Q: What is the target, and what is its site like?

A: It is a PPC domain-containing protein from unclassified Theionarchaea, possibly one domain of it. The site combines a hydrophobic stretch near the N-terminus with a loop and a helix bearing charged side chains. All structures and outcomes here are computed, with predicted complexes judged at their interface, and nothing is measured.

Q: The target sequence is MSNIYIFFFLLLAMKYIRDKNLVVVRLFKGEEFTESIKSLCEKEHFSSGRIQAIGAVKKAVLGYFDVQEKEYVHFECQGEVASCMGNIAQKGEDIVVHAHAVIADKNGNCKGGHIVTAEVSATIELFIDIQFELQRTFDQDTELYLLNL

The starting design, a 69-residue minibinder, is NLTPKQQEAFEIMLKALKKLSPEAMQEWLEKAKKARESGFTEEGMQDAAAPLRANSKQFNKDMLELQPQ

Predicted starting complex, target first:
Amino acid sequence: MSNIYIFFFLLLAMKYIRDKNLVVVRLFKGEEFTESIKSLCEKEHFSSGRIQAIGAVKKAVLGYFDVQEKEYVHFECQGEVASCMGNIAQKGEDIVVHAHAVIADKNGNCKGGHIVTAEVSATIELFIDIQFELQRTFDQDTELYLLNL
Amino acid sequence: NLTPKQQEAFEIMLKALKKLSPEAMQEWLEKAKKARESGFTEEGMQDAAAPLRANSKQFNKDMLELQPQ
């Protein structure tokens, strides 16, 4: 009985605190960066903001957008999140998390790009600054959905 | 024996376990065993939770909803 109780308490999802428009978040091992932020947006009822984060990831998929081919090239990596910044905005009714990261491996070699997915390996600590409403709309030149300013 | 919140968390876990692939289930079983053998340290329990978190978006959403604001 007591051992089962301890187990279940430790299975809770991410922890966070919110003070007005500032949210400080700790993601736990196994959680995915993008989906976790979207879920937090839904629970806390915000849809736009700025992100900065550090931590560690396993099974990260990063992308590079080839402007000429208008398509992403993807690659996998893992390691220390030496830098991560991004934003949260809407595309219609959907919440979109757009973040880039620099990830250093055990030898300090870095790979960087657009985060497609990133599974937390130890922890990710992040700050979200909630912002006024932001929308993404289709941009004819890039054929991407960009911030509509 | 279990509080209503603990029972709800247990049911969320069981629902997620039923949907795991054989590989993810094996990983969970090994980590749960190690967590038990280590006396359920916080690190061991977080290790055991990782396969559920990595393999079930619904588990993650349901567990987040259990947390107080």

What happens when the first mutant combines the swaps E42W, D47E and M63F?

A: In the binder's third helix, E42 has no steady contact and D47 forms a salt bridge with target K29. M63, in the fourth, rests on target L11, L12 and A13. The mutant is a much poorer predicted binder, with no reliable pose. The larger side chains may not fit, but no single swap can be blamed.

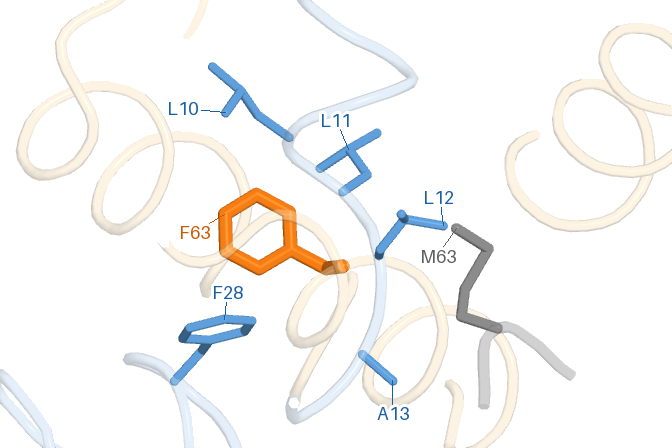
M63F is overlaid on the earlier pose near target L11, L12 and A13, with the old side chain gray, the new one orange and the target blue. Dashes in these pictures mark polar contacts in a single prediction; the text goes by what most predictions agree on, which may be fewer bonds.

Q: What about P51V, A54S and N60S?

A: Binder P51 has no steady contact, A54 makes a backbone hydrogen bond with target G30, and N60 grazes target A13 and E31. This is a better predicted binder, and all three swaps enter the running best. S54 hydrogen-bonds to target E119, while V51 and S60 add no contacts. A small hydroxyl meeting a carboxylate plausibly helps, though the swaps are not separated.

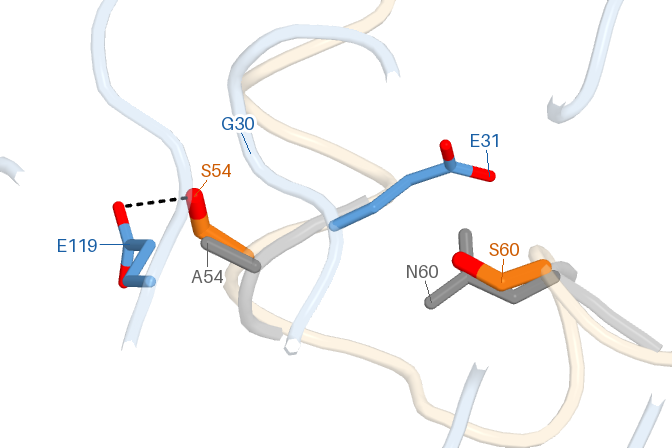
A54S and N60S are shown with target G30, E31 and E119.

Q: And M45Q, S60M and Q67N?

A: Binder M45 now lacks a steady contact and S60 makes little, while Q67, in the tail, hydrogen-bonds to target K43 and the backbone of A13. The result is a poorer predicted binder. Q45 reaches target F7 and F8, and M60 reaches E31 and S36, but the shorter N67 loses both hydrogen bonds. Binder S54 also loses target E119. The added packing may not repay those losses.

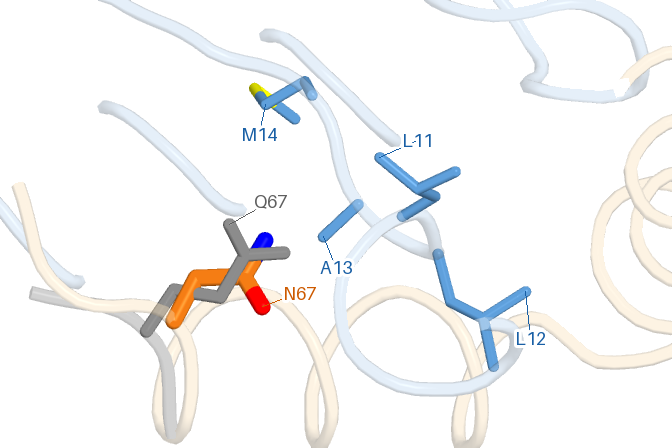
Q67N is shown beside target L11 through M14.

Q: What does K61N do alone?

A: Binder K61, in the fourth helix, forms a salt bridge with target E42. The swap gives a poorer predicted binder. N61 hydrogen-bonds to target S39 instead, and a short neutral amide probably cannot replace the charge pair.

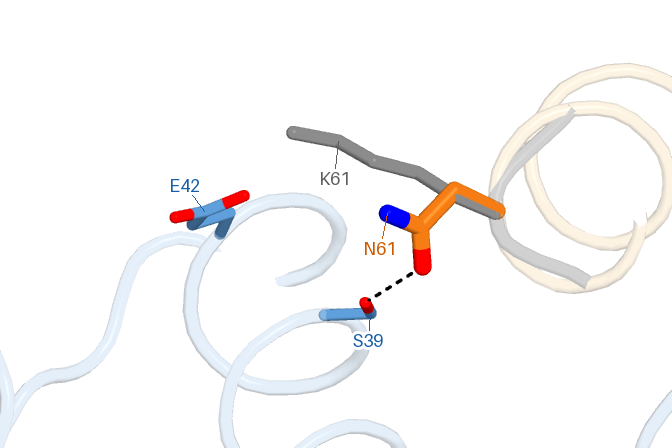
K61N is shown with target S39 and E42.

Q: How do S54E, L64E and Q67E fare?

A: Binder S54 bonds to target E119, L64 nestles against target M14, Y16, S39 and K43, and Q67 bonds to target A13 and K43. This mutant is a far poorer predicted binder and has no dependable pose. Plausibly, E54 repels target E119 and E64 puts charge where leucine's hydrocarbon fits.

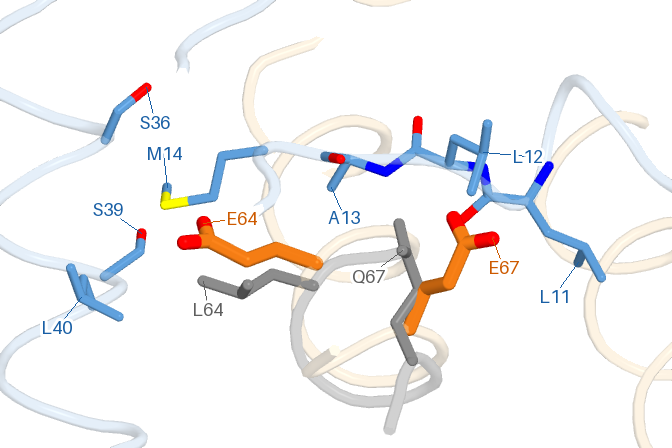
Q67E and L64E are overlaid on the earlier pose near target A13, M14, S39 and L40.

Q: What about Q46Y?

A: Binder Q46, in the third helix, lies against target F28. Tyrosine makes a better predicted binder and joins the running best. The pose shifts, and Y46 contacts target L11, F28 and K29 while hydrogen-bonding to the K29 backbone. It likely suits this spot by offering both a broad nonpolar ring and a hydroxyl.

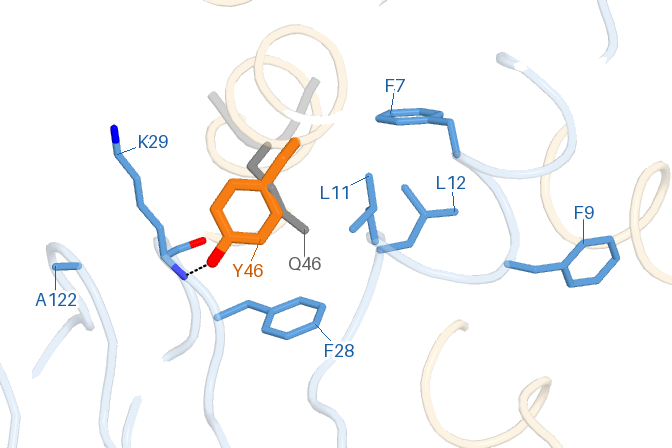
Q46Y is shown with target L11, F28 and K29.

Q: And F10M, S54N and K57S?

A: Binder F10 touches target F8, S54 bonds to target G30 and E119, and K57 leans on target E35. Together the swaps yield a much poorer predicted binder, whose placement is uncertain. Losing an aromatic ring, a hydroxyl or a long positive side chain could each contribute.

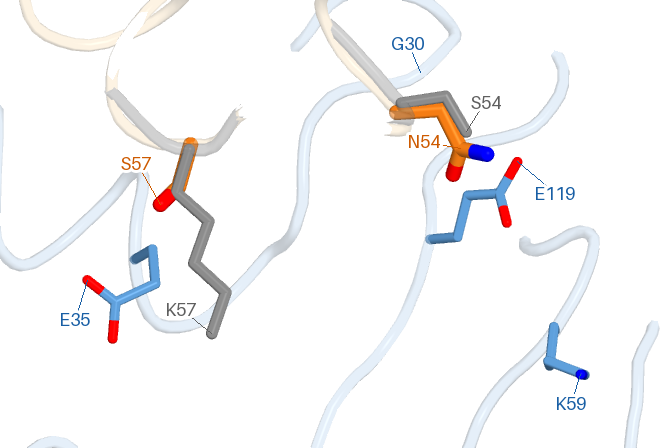
S54N and K57S are shown with target G30, E35 and E119.

Q: What comes of F40W, M45W and L64H?

A: Binder F40 only brushes target N3, M45 now touches target F7, and L64 sits among target M14, Y16, S39, L40 and K43. The mutant is a far poorer predicted binder, without a trustworthy pose. The tryptophans may crowd the interface, or polar histidine may fit leucine's niche badly.

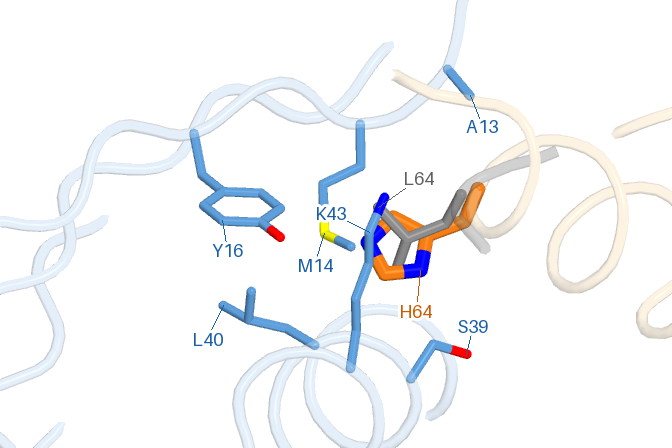
L64H is shown with target M14, Y16, S39, L40 and K43.

Q: What about R53F with S54K?

A: Binder R53 hydrogen-bonds to the target backbone at L11, L12 and K29 and lies along F28, G30 and E31. Its neighbor S54 bonds to target G30 and E119. The pair makes a much poorer predicted binder. In a shifted pose, F53 keeps only target G30 and E31, and K54 approaches the like-charged target K59. Binder Y46 also loses its bond to target K29. Lost hydrogen bonds and repulsion probably both matter.

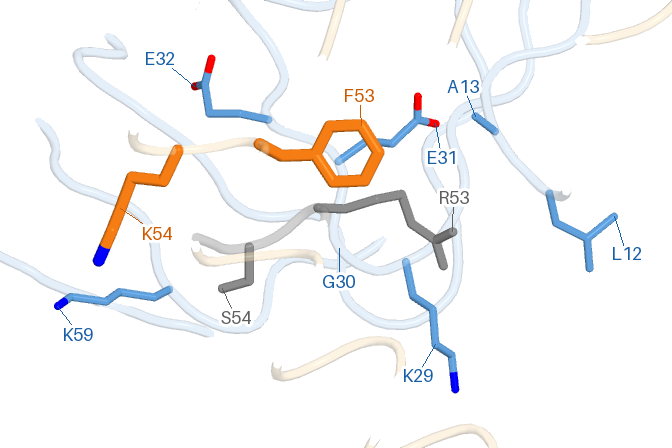
R53F and S54K are shown with target L12, K29, G30, E31 and K59.

Q: And N1V, M45L and R53N?

A: Binder N1 grazes target Y5, M45 touches target F7, and R53 bridges the two target loops. This is a far poorer predicted binder. The pose moves, V1 has no steady contact, and L45 meets target F8. N53 still bonds to the target backbone at L12 and K29 but loses L11 and F28. Arginine's reach may matter, although the other swaps cloud that inference.

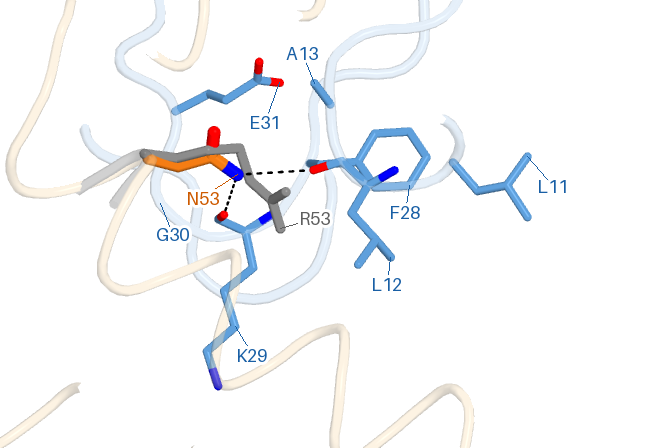
R53N is shown with target L11, L12 and F28 through E31.

Q: How does R53E with Q69L turn out?

A: Binder R53 holds those same loops, and the terminal Q69 hydrogen-bonds to the backbone of target K43. The outcome is a much poorer predicted binder with no convincing pose. Glutamate cannot donate hydrogen bonds to backbone carbonyls as arginine can, and it may repel target E31. Leucine's share is unknown.

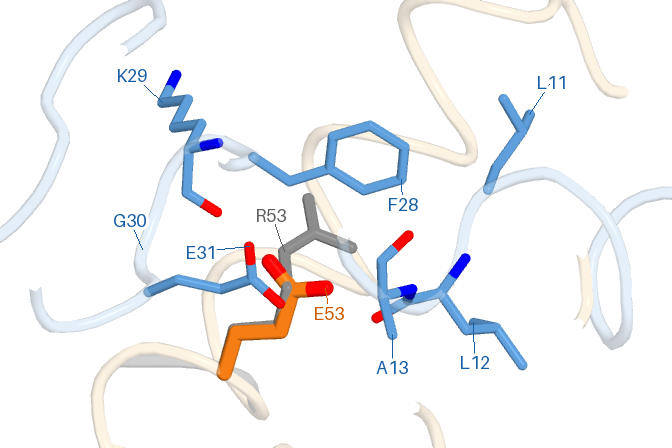
R53E is overlaid on the earlier pose near target L11, L12, K29 and E31.

Q: What does M63I do?

A: Binder M63 now rests on target L12. The mutant is about as good a predicted binder, so the running best keeps methionine. I63 touches target L12 and A13, suggesting that either medium-sized hydrophobic side chain serves.

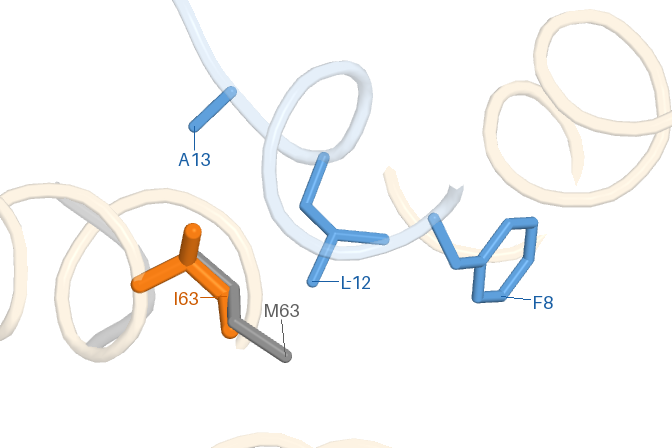
M63I is shown with target F8, L12 and A13.

Q: What about Q6E and M13Y?

A: In the binder's first helix, Q6 touches target Y5 and F9, and M13 touches target F8. This is a better predicted binder, and both swaps carry into the running best. E6 keeps only target F9, while Y13 spans target F8 and L12. The ring may cover that hydrophobic patch more fully, but neither swap appears alone.

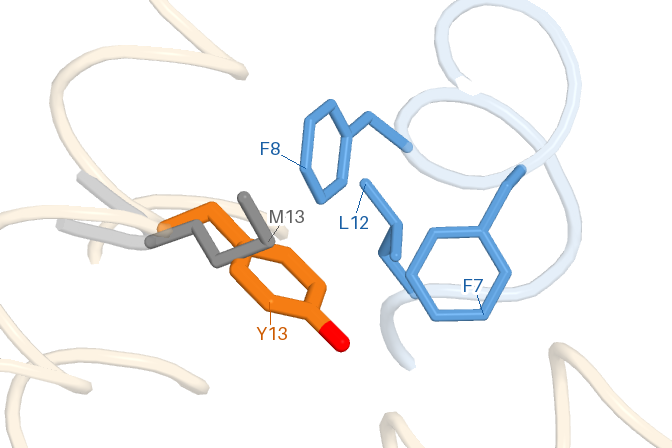
M13Y is shown with target F7, F8 and L12.

Q: And F10Y?

A: Binder F10 lies against target F8. Tyrosine leaves an essentially equivalent predicted binder, and the running best retains phenylalanine. Y10 has no steady contact, so this particular contact seems dispensable.

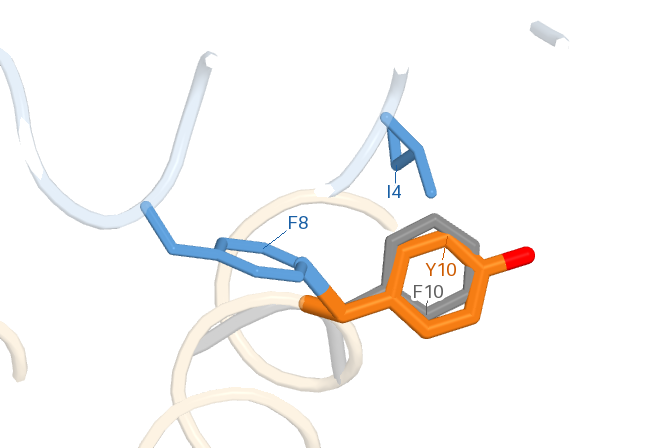
F10Y is shown with target I4 and F8.

Q: What happens with Y13R, L64K and E65P?

A: Binder Y13 covers target F8 and L12, L64 fills its niche by target M14, Y16 and L40, and E65 touches target K43. The mutant is a far poorer predicted binder, and its pose is unreliable. Two charges replace side chains on nonpolar surface, and proline may distort the helix; any could be responsible.

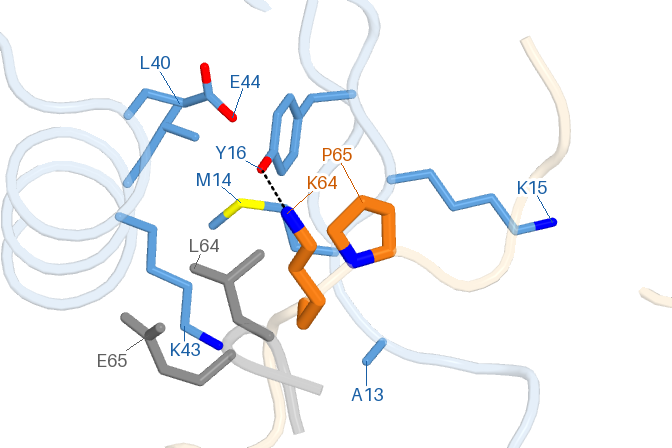
L64K and E65P are shown with target M14, Y16, L40 and K43.

Q: And F10E, E42A and A50D?

A: Binder F10 touches target F8, binder E42 now touches target L11, and A50 sits against target K29. These swaps give a much poorer predicted binder, with no credible pose. Aspartate may be too large or polar for alanine's spot despite the nearby lysine, though the other swaps could matter as much.

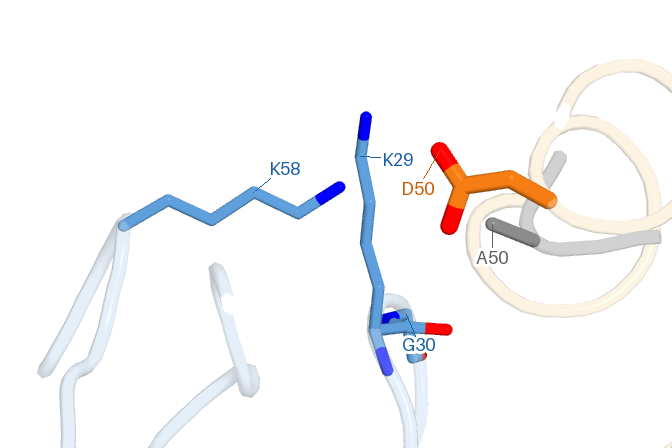
A50D is shown with target K29, G30 and K58.

Q: Which design is best overall?

A: The one carrying Q6E, M13Y, Q46Y, P51V, A54S and N60S. It is a far better predicted binder than the start, with a confidently modelled interface.

Its sequence is NLTPKEQEAFEIYLKALKKLSPEAMQEWLEKAKKARESGFTEEGMYDAAAVLRSNSKQFSKDMLELQPQ

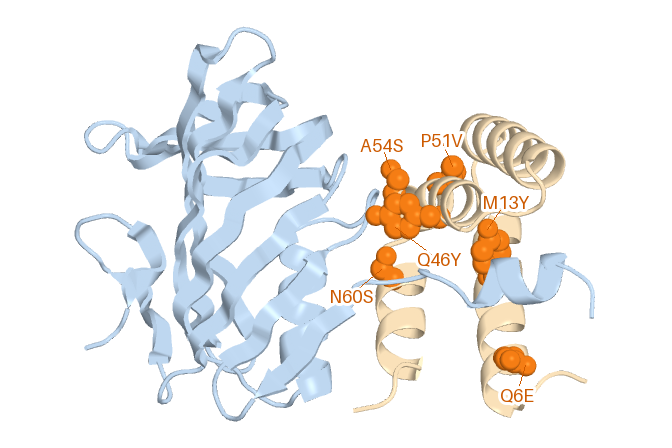
The final complex shows the target in pale blue, the binder in pale orange and the changed side chains as orange spheres.

Q: What does this target want from a binder?

A: The clearest predictions, from single swaps, favor tyrosine at binder 46, against target L11, F28 and K29, and lysine at 61, opposite target E42. Position 63 accepts methionine or isoleucine, and 10 accepts phenylalanine or tyrosine.

Less directly, combined swaps favor arginine at 53 to bond with the target's loop backbones, serine at 54 beside target E119, leucine at 64 against target M14, Y16 and L40, and tyrosine at 13 over target F8 and L12. The best model also keeps binder D47 paired with target K29, and binder Q67 bonded to target M14 and K43.

The predictions disfavor replacing R53, placing charge at 54 or on the nonpolar contacts at 13 and 64, and introducing several bulky rings at once.